The binder covers two neighbouring helical stretches of the target and the loop that follows a third, shorter one. Most of this surface is polar or charged: serines, glutamates, a lysine and a histidine. A smaller greasy patch of leucine, alanine and the ring of a tyrosine sits among them. The target is a WYL domain-containing protein from the Bacteroidota/Chlorobiota group, and the binder is a minibinder of 83 residues.

Target sequence: MSLAAFPFIVNPLARKAHKKRAPVNSANNLNSSSLAHFYEALSKGERLTQQEVAEWLGVSARQVRRLASSLREEGVPLQESFEDRRRVYYLEPGDRHADTVSLDLPERELLALTVATRAAGPTLSPTPLSEPLTSASASLEGALRGKVFSFIPAFETERWHFSRATSVDLDPEMFWALKQAIADRHPVRIDYYSAYRDAWSRDRKIDPLLFAVRRGAWLCVAYCHKRRKVLDFNLVDIEDVTIVSDEHFEPPSNFDRDTYFEGRFGALTGDSAHAVRFRVSEDMKRYFRRKVYHPTQQIEPAGSGIDVTFRVRGLEEIASFVLSWGTGVEVLEPEALRKRIADEVQALAEQYQ

Starting binder sequence: HSPSEILPVQLGDLSVEIPNEHPDVYIEATPTELPGGRVRVDLIVRKDDGKEERLTTILDANSPNAGKHLRILVRLLIRTVRQ

Predicted complex (target, then binder):
């Protein structure tokens, strides 16, 4: 691929120009098609003030009122309301074709979004957002290839690969119920399977606060009334979601979304921070240096290997991380973690005999 | 009775019939399938006197309102060329 196909590397001095691409324009004068363009925007769910329509279509406010009258004469169930002392035109949801928006984006932003939608596939594939993501990706690629609009230098998806992850599909009804309860601040009742206890917890009342995606797991962060604390609920383990629609909650006063995951390793939580130190062998240190596994990661030389320090909350996921390196990683501190590893190694040695 | 011109337009698996009661008006609707069950429709409405209106729209073929919206768009374009 030549750098000439590199139109997505935008010269900073050329970034000031943006092109508008919506709504789809006829080859004729926009004023000749004003009536149809006005209707098309409404049918896609836009709510437009009289002033916005006038500016968009290049007509007077009087002409906008005439367009509205013409739509009604043709049987369009056009609605009007006053919002902040402005006349607003819209269609009721049942009279709309679809809810869409039009965006004018520079080519480098289109490229970034196209790559992002491809890269996000594994994360969204278990959710009901998978199909809309696929459709959005196809539309962005089409815009870059010039298949729908103006010529754009070729973008070749065949030169990009994104691995697919195997995932367990989430119940769409559960997903949307939780999203709605978060938005409206309603408690929910759920059945939850605790993998740690290997047991169901039935009819748990929780106050769902937010969705989180961490290390490939979809979580609902929620205040649990039974445990009287904020906990993570893995969405694959949630069943039988019932919204308690006659109640509202406020988030706990001591909950801070910006610090809630601070210091964690992976998707699990613990009550206290630990300094974890381990040694990476000479033959594994180059592989280890390819990534930063935790924001607190610090590396020091140690003979022919390296010593690595994390500050983490909870030791369960860090233990699994260490074990994944086999003999290439040895826990030095804390002693509790070192003992946990030793016990697991003992059990594994017996298992493989 | 004198039959109206009826133009069929294919939106995915749905055939939408567009009536035209104006013998001095020509309607052309060209569908193009897009990914995700969407269809681009290029509309041309032309009157015998040469006045012409064009509109390109993208419809969701799975929307229960797709046919209704296409018919409304055509009616609006006819009104415009006949003004």
């Amino acid at each position: 691929m030549s750098l000439a196909a590199f139109p997505f590397i935008v010269n900073p001095l050329a970034r000031k120009a943006h092109k508008k691409r919506a709504p789809v324009n006829s080859a004729n004068n926009l004023n000749s098609s004003s009536l149809a363009h006005f209707y098309e925007a409404l049918s896609k769910g836009e709510r437009l003030t009289q002033q916005e329509v006038a500016e968009w279509l290049g007509v007077s406010a009087r002409q906008v009122r005439r367009l509205a009258s013409s739509l009604r004469e043709e049987g369009v169930p056009l609605q009007e309301s006053f919002e902040d002392r402005r006349r607003v035109y819209y269609l009721e949801p049942g009279d709309r074709h679809a809810d869409t928006v039009s965006l004018d984006l520079p080519e480098r932003e289109l490229l970034a979004l196209t790559v992002a939608t491809r890269a996000a596939g594994p994360t969204l594939s278990p959710t009901p957002l998978s199909e809309p993501l696929t459709s959005a990706s196809a539309s962005l690629e089409g815009a870059l290839r010039g298949k729908v609009f103006s010529f754009i230098p070729a973008f070749e998806t065949e030169r990009w690969h994104f691995s697919r992850a195997t995932s367990v599909d989430l119940d769409p009804e559960m997903f949307w119920a939780l999203k709605q309860a978060i938005a409206d601040r309603h408690p929910v009742r759920i059945d939850y399977y605790s993998a740690y206890r290997d047991a169901w917890s039935r009819d748990r009342k929780i106050d769902p606060l937010l969705f989180a995606v961490r290390r490939g797991a979809w979580l609902c962060v929620a205040y649990c009334h039974k445990r009287r604390k904020v906990l993570d609920f893995n969405l694959v383990d949630i069943e039988d979601v019932t919204i308690v629609s006659d109640e509202h909650f406020e988030p706990p006063s001591n909950f801070d979304r910006d610090t809630y995951f601070e210091g964690r390793f992976g998707a699990l939580t613990g009550d206290s921070a630990h300094a974890v130190r381990f040694r990476v062998s000479e033959d594994m240190k180059r592989y280890f240096r390819r990534k930063v596994y935790h924001p607190t990661q610090q590396i020091e030389p140690a003979g022919s290997g390296i010593d690595v320090t994390f500050r983490v909350r909870g030791l369960e996921e860090i233990a699994s991380f260490v074990l994944s390196w086999g003999t290439g990683v040895e826990v030095l501190e804390p002693e509790a973690l070192r003992k946990r590893i030793a016990d697991e190694v003992q059990a594994l040695a017996e298992q493989y005999q | 009775h004198s039959p109206s011109e009826i133009l069929p337009v294919q939106l995915g698996d749905l055939s939408v019939e567009i009536p035209n009661e104006h013998p001095d008006v020509y309607i052309e609707a060209t569908p193009t399938e897009l990914p995700g069950g969407r269809v681009r429709v290029d509309l041309i409405v032309r009157k015998d006197d040469g006045k012409e209106e064009r509109l390109t729209t993208i419809l969701d073929a799975n929307s229960p309102n797709a046919g209704k919206h296409l018919r409304i768009l055509v009616r609006l374009l006819i009104r415009t060329v006949r003004q």

The structures here were computed, and so were the outcomes, which were judged from the predicted interface; nothing was measured.

In the starting model, two parts of the binder did the work. Its fifth strand ran past the target's Ser32, Ser33, His37 and Glu40, and reached His97. Its helix lay against the target's Tyr39, Leu35, Ala36 and Leu71, with basic residues near Glu73, Glu74 and Asp95. A loop between strand and helix met the target's Gly94, Arg96 and His97. Each mutation below was made on the template, meaning the best design so far.

## Trial 1: leucine in place of Ser63

The variant with leucine in place of Ser63 was predicted to bind the target better than the starting design. Ser63 sits in the binder's loop, where its side chain hydrogen-bonded to the backbone of the target's His97. Leucine gave up that bond and packed against His97 instead. Nearby, the backbone of the binder's Ile58 picked up a hydrogen bond to the target's Lys44, while Lys68 lost its salt bridge with Asp95. A likely reason for the gain is that a greasy side chain covers the histidine more fully than a small polar one. Leu63 became part of the template.

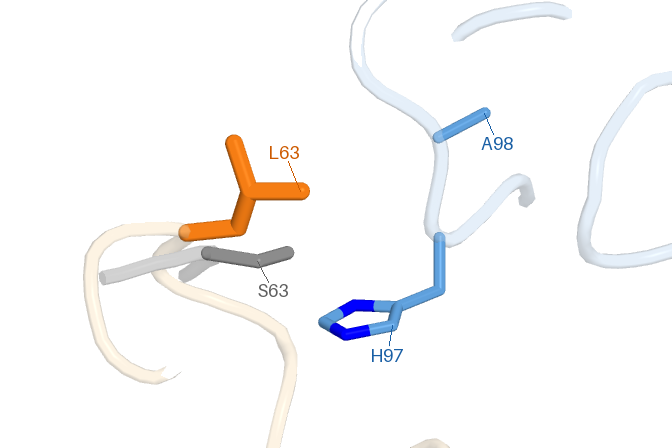
Close-up of leucine in place of Ser63, with the old side chain in gray, the new one in orange and the target's His97 and Ala98 in blue. Here and below, any dashes link polar atoms that lie close in one sampled model; some don't hold up in repeat predictions, and the text doesn't count them.

## Trial 2: glutamine in place of Thr80

Mutation: glutamine in place of Thr80 | predicted affinity: FLAT. Thr80 lies toward the end of the binder's helix, where it only grazed the target's Ser33 and Leu35. The longer glutamine settled against both residues. That extra contact made no real difference to the prediction, perhaps because a flexible polar chain gains little by lying on a surface without a hydrogen bond. The template kept Thr80.

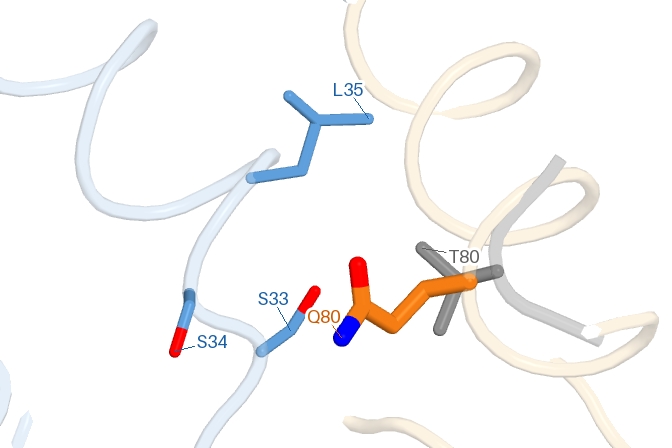
Close-up of glutamine in place of Thr80, with the target's Ser33, Ser34 and Leu35.

## Trial 3: phenylalanine in place of Leu55

With phenylalanine in place of Leu55, the binder's complex with the target was predicted to form more readily. Leu55 is on the fifth strand and packed against the target's His37 alone. Phenylalanine reached Ala36, His37 and Glu40 together. In exchange, Leu76 and Leu77 on the binder's helix let go of Ala36. The gain probably reflects the larger, aromatic side chain, which covers more of the target's helix from one position. Phe55 joined Leu63 in the template.

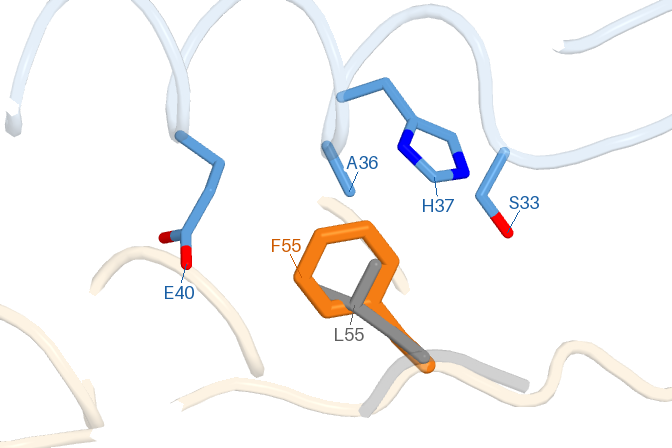
Close-up of phenylalanine in place of Leu55, with the target's Ser33, Ala36, His37 and Glu40.

## Trial 4: glutamine in place of Leu76

The variant with glutamine in place of Leu76 was predicted to bind the target far worse. Leu76, on the binder's helix, packed against the target's Leu35, Tyr39, Leu71 and Glu74, so it touched both of the target's main helical stretches. With glutamine, the prediction no longer settled on a trustworthy placement of the binder, which leaves no new contacts to compare. Glutamine is about as long as leucine but polar, so the likely problem is a polar group placed in a greasy pocket. The template stayed as it was.

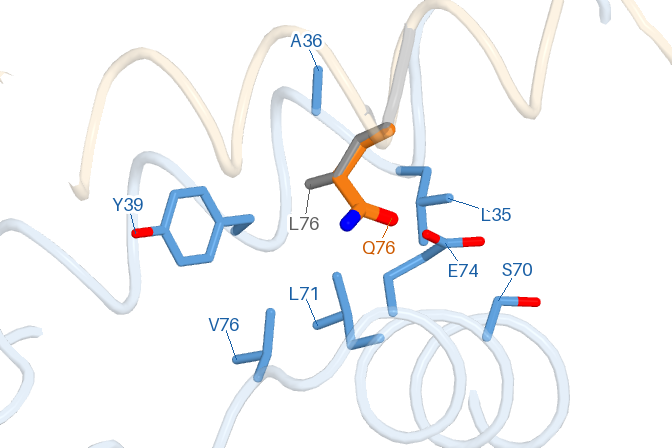
Close-up of glutamine in place of Leu76, the variant laid onto the earlier design's pose, with the target's Leu35, Ala36, Tyr39, Ser70, Leu71, Glu74 and Val76.

## Trial 5: arginine in place of Phe55

Mutation: arginine in place of Phe55 | predicted affinity: DOWN. This returned to the strand position changed in trial 3. Phe55 packed against the target's Ala36, His37 and Glu40. Arginine still touched all three, and added a hydrogen bond to His37 and a salt bridge with Glu40. Elsewhere, the binder's Leu73 moved its packing from Tyr39 to Glu40, and Ile58 lost its backbone hydrogen bond to Lys44. On paper the arginine had more interactions, yet the prediction favored the aromatic ring. Perhaps the new charged contacts did not repay the loss of greasy surface. Phe55 stayed in the template.

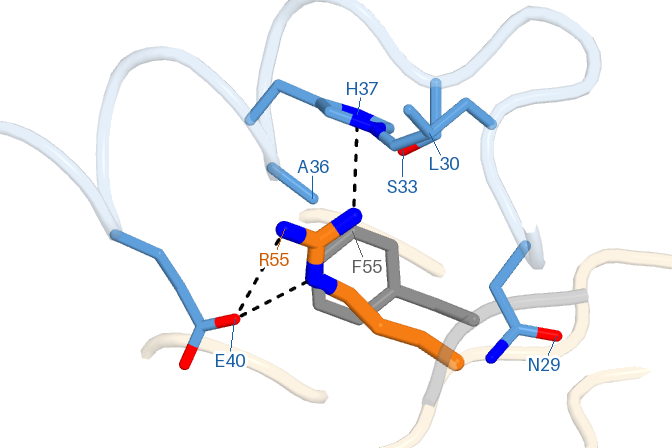
Close-up of arginine in place of Phe55, with the target's Asn29, Leu30, Ser33, Ala36, His37 and Glu40.

## Trial 6: isoleucine in place of Pro8

With isoleucine in place of Pro8, the binder's complex with the target was predicted to form about as readily as before. Pro8 is on the binder's first strand and had no steady contact with the target. Isoleucine had none either. A residue this far from the interface has little direct way to change binding, which fits the result. The template kept Pro8.

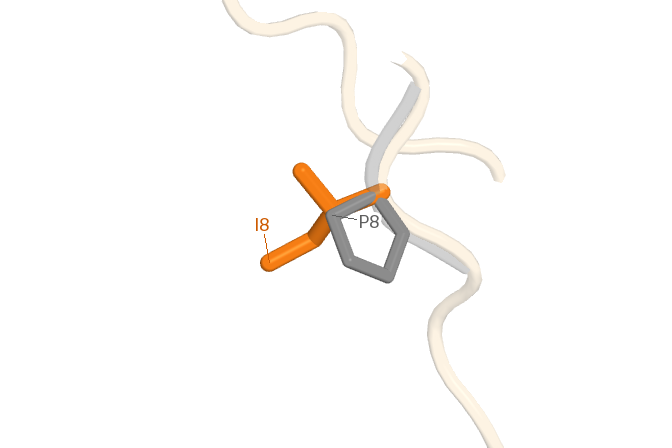
Close-up of isoleucine in place of Pro8, the old binder laid onto the new pose, with no target residue close enough to be drawn.

## Trial 7: leucine in place of Asp48

The variant with leucine in place of Asp48 was predicted to bind the target about equally well. Asp48 sits in a binder loop away from the target, and neither it nor leucine made a steady contact. The one change listed at the interface was that the binder's Thr80 came to rest on the target's Ser32. Swapping a charge for a greasy side chain probably mattered little here because nothing on the target was near enough to respond. Asp48 remained in the template.

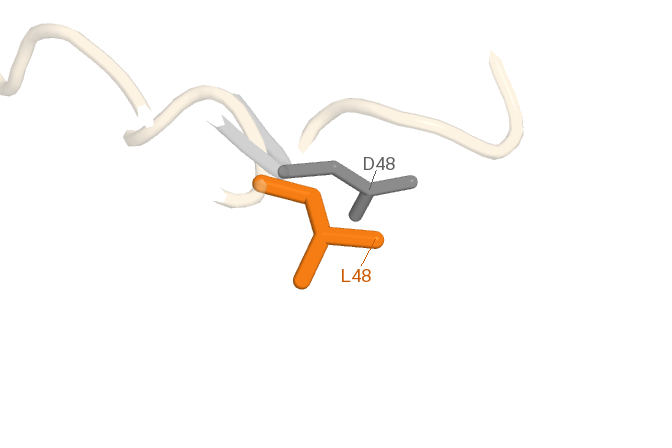
Close-up of leucine in place of Asp48, with no target residue close enough to be drawn.

## Trial 8: glutamate in place of Ile58

Mutation: glutamate in place of Ile58 | predicted affinity: FLAT. Ile58 is on the fifth strand, and its contribution was a hydrogen bond from its backbone to the target's Lys44. In the variant that bond was gone, and the glutamate side chain came only marginally near the target's Glu40, a residue of the same charge. Losing the bond did not shift the prediction, so it was probably worth little by itself. The template kept Ile58.

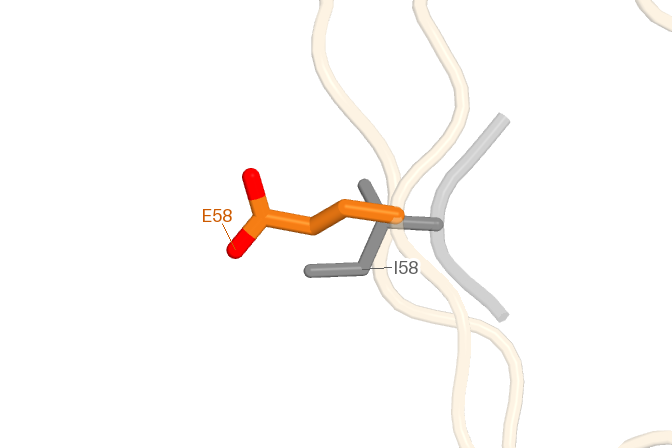
Close-up of glutamate in place of Ile58, with no target residue close enough to be drawn.

## Trial 9: valine in place of His69

With valine in place of His69, the binder's complex with the target was predicted to form more readily. His69, on the binder's helix, hydrogen-bonded to the target's Tyr39 and Glu40 and packed against Tyr39 and His97. Valine dropped both hydrogen bonds, kept the packing on Tyr39 and His97, and added Ser43. Around it, Leu63 gained contact with the target's Asp99, and the backbone of Pro64 gained a hydrogen bond to His97. Valine is smaller and greasy, which may suit a spot between two rings better than a polar histidine does. Val69 was carried forward with Phe55 and Leu63.

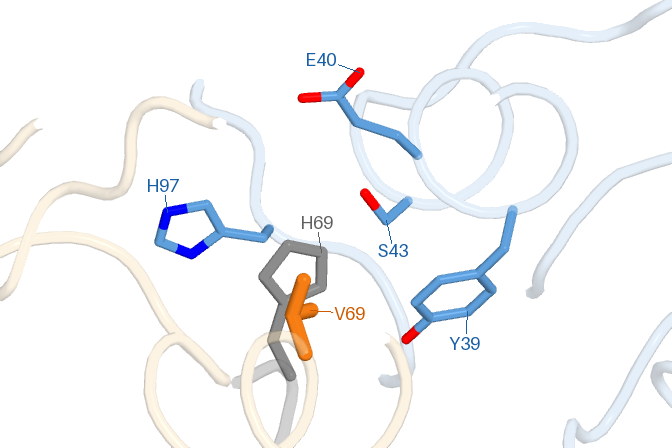
Close-up of valine in place of His69, with the target's Tyr39, Glu40, Ser43 and His97.

## Trial 10: glutamine in place of Glu53

The variant with glutamine in place of Glu53 was predicted to bind the target about equally well. Glu53 is on the fifth strand, hydrogen-bonded to the target's Ser32 and Ser33 and packed against Ser32. Glutamine kept the packing and hydrogen-bonded to the backbone of Ser33, while the binder's Thr80 gained a hydrogen bond to Ser33. Serines carry no charge, so a neutral side chain that can still hydrogen-bond may serve as well as a charged one. Glu53 stayed in the template.

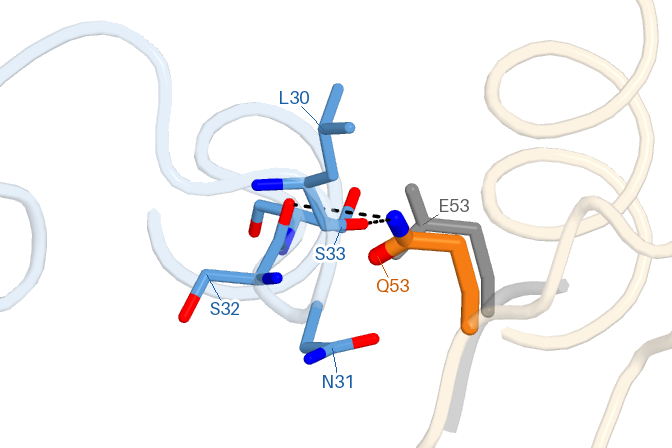
Close-up of glutamine in place of Glu53, with the target's Leu30, Asn31, Ser32 and Ser33.

## Trial 11: tyrosine in place of Leu76

Mutation: tyrosine in place of Leu76 | predicted affinity: DOWN, by a wide margin. This was the helix position from trial 4, where leucine packed against the target's Leu35, Tyr39, Leu71 and Glu74. Tyrosine, like glutamine before it, left the model without a placement that could be trusted. It is much bulkier than leucine and carries a hydroxyl group. Taken with the glutamine result, this suggests that the pocket needs a side chain that is both greasy and of moderate size. Leu76 stayed.

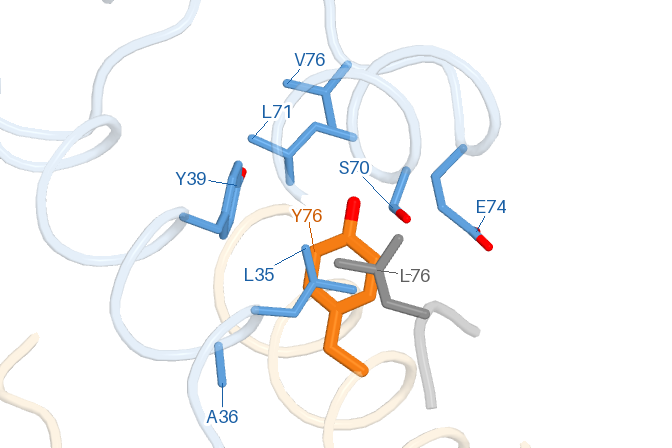
Close-up of tyrosine in place of Leu76, with the target's Leu35, Ala36, Tyr39, Ser70, Leu71, Glu74 and Val76.

## Trial 12: arginine in place of Asn65

With arginine in place of Asn65, the binder's complex with the target was predicted to form less readily. Asn65 is in the binder's loop, and its side chain hydrogen-bonded to the backbone of the target's Gly94 and Arg96. Arginine kept the bond to Gly94, lost the one to Arg96, and lay against Gly94 and Asp95. The salt bridge between the binder's Lys68 and Asp95 also disappeared. The long, charged side chain was probably a poorer match for this spot than the compact asparagine. The template kept Asn65.

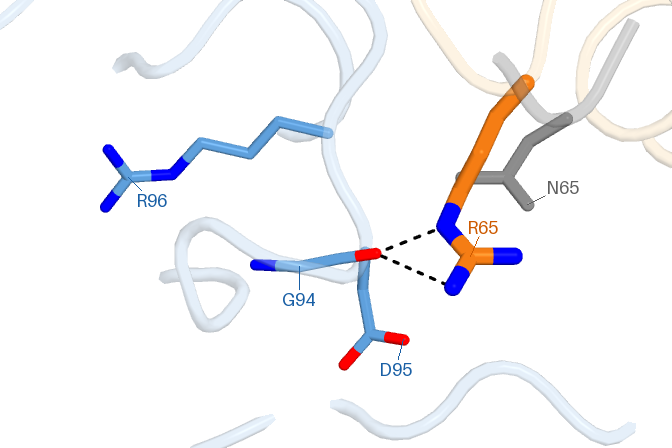
Close-up of arginine in place of Asn65, with the target's Gly94, Asp95 and Arg96.

## Trial 13: lysine in place of Leu73

The variant with lysine in place of Leu73 was predicted to bind the target far worse. Leu73 is on the binder's helix and packed against the target's Ala36 and Tyr39. With lysine, the model again gave no dependable placement. A likely reason is that a positive charge is costly to bury against alanine and an aromatic ring. Leu73 stayed in the template.

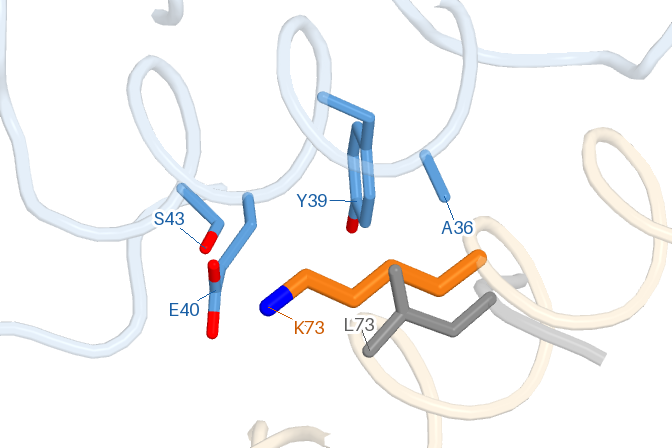
Close-up of lysine in place of Leu73, the variant laid onto the earlier design's pose, with the target's Ala36, Tyr39, Glu40 and Ser43.

## Trial 14: phenylalanine in place of Leu34

Mutation: phenylalanine in place of Leu34 | predicted affinity: FLAT. Leu34 is on the binder's third strand, with no steady contact to the target before or after. The variant's model did lose the hydrogen bonds from the binder's Glu53 to Ser32 and Ser33, yet the prediction held level. Those bonds may therefore contribute only modestly. The template kept Leu34.

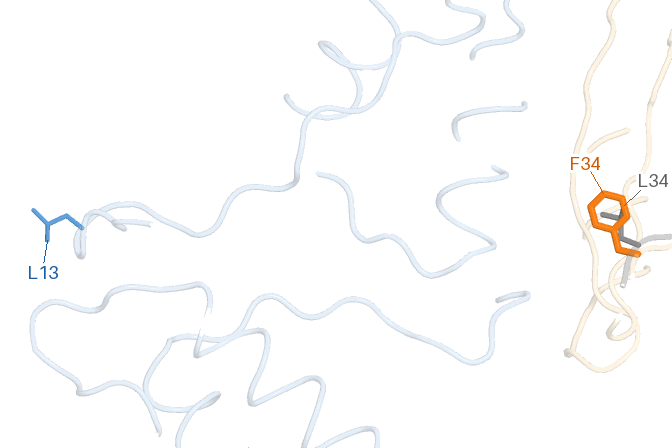
Close-up of phenylalanine in place of Leu34, with the target's Leu13.

## Trial 15: proline in place of Asp60

With proline in place of Asp60, the binder's complex with the target was predicted to form less readily. Asp60 closes the fifth strand, and it was its backbone, not its side chain, that hydrogen-bonded to the target's His97. Proline packed against His97 but made no such bond, and Leu63 lost its contacts with His97, Ala98 and Asp99. Proline's backbone is rigid and has less capacity for hydrogen bonding, which probably accounts for at least part of the drop. Asp60 stayed.

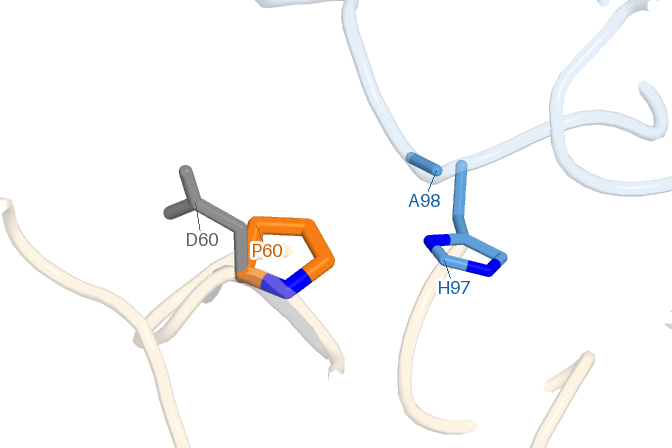
Close-up of proline in place of Asp60, the old binder laid onto the new pose, with the target's His97 and Ala98.

## Trial 16: tyrosine in place of Pro64

The variant with tyrosine in place of Pro64 was predicted to bind the target worse. Pro64 is in the binder's loop, and its backbone hydrogen-bonded to the target's His97. Tyrosine's backbone made the same bond, and its large side chain added no listed contact. The contacts do not explain the drop. The template kept Pro64.

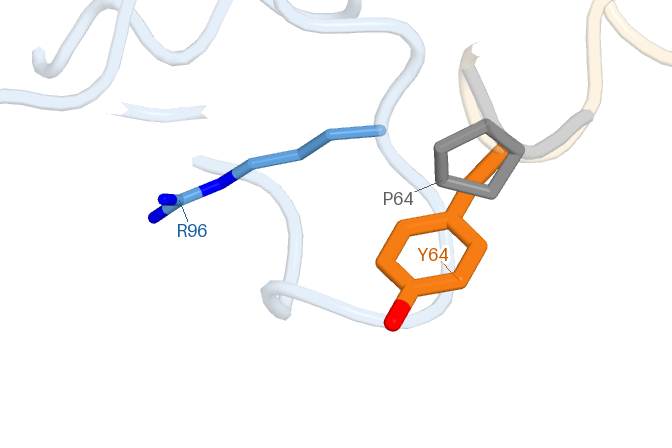
Close-up of tyrosine in place of Pro64, the old binder laid onto the new pose, with the target's Arg96.

## Trial 17: arginine in place of Lys68

Mutation: arginine in place of Lys68 | predicted affinity: FLAT. Lys68, at the start of the binder's helix, formed a salt bridge with the target's Asp95, and arginine formed the same one. Both side chains are long and positively charged, so an even result is what simple charge pairing would suggest. The template kept Lys68.

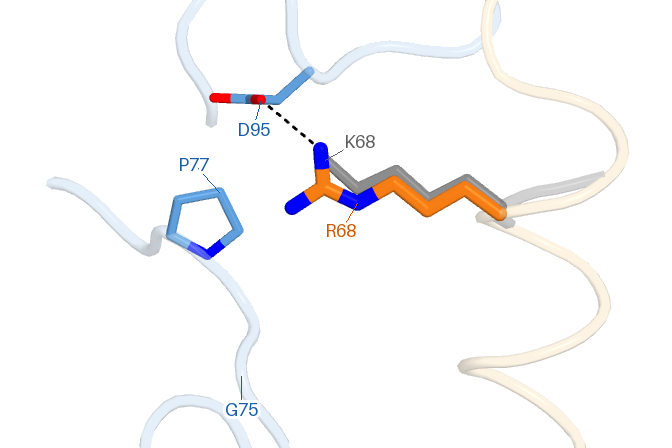
Close-up of arginine in place of Lys68, with the target's Gly75, Pro77 and Asp95.

The best design was therefore the template from trial 9, with Phe55, Leu63 and Val69. It was predicted to be far better than the starting design, with a confidently modelled interface.

Final binder sequence: HSPSEILPVQLGDLSVEIPNEHPDVYIEATPTELPGGRVRVDLIVRKDDGKEERFTTILDANLPNAGKVLRILVRLLIRTVRQ

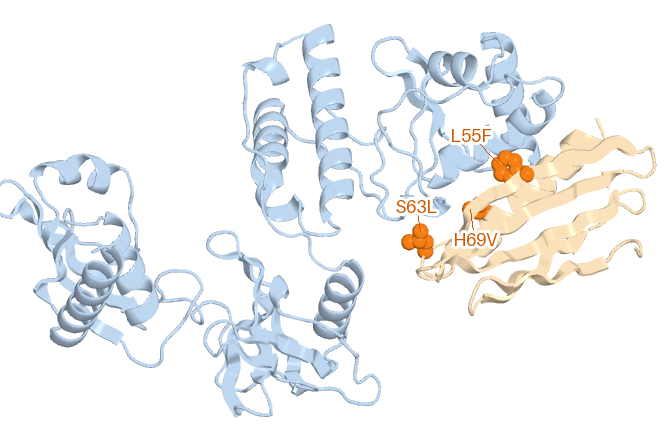
The whole final complex, with the target in pale blue, the binder in pale orange and the side chains that differ from the start shown as orange spheres.

## What this target wants from a binder

The predictions favor a greasy core on the binder's helix. Position 76 should be leucine: polar glutamine and bulky tyrosine both cost the model its placement against the target's Leu35, Tyr39, Leu71 and Glu74. Position 73 also favors leucine over lysine, beside Ala36 and Tyr39. At position 69, valine was preferred to histidine between Tyr39 and His97.

On the strand, position 55 favors an aromatic side chain over Ala36, His37 and Glu40. Phenylalanine beat both leucine and arginine, even though arginine formed a salt bridge. In the loop, leucine at 63 was favored over serine against His97, and compact asparagine at 65 over arginine beside Gly94 and Arg96. Proline is best avoided at 60, where the backbone bonds to His97, and is better kept at 64 than replaced by tyrosine, for reasons the contacts leave open.

Some positions are more forgiving. Lysine and arginine were level at 68, opposite Asp95, as were glutamate and glutamine at 53, by the serines. Threonine and glutamine were level at 80, and isoleucine and glutamate at 58. The single changes tried at 8, 34 and 48, away from the target, made little predicted difference. The broad lesson is to put greasy side chains of the right size over the target's alanine, leucine and ring surfaces, and not to expect an added charge or hydrogen bond to make up for losing them.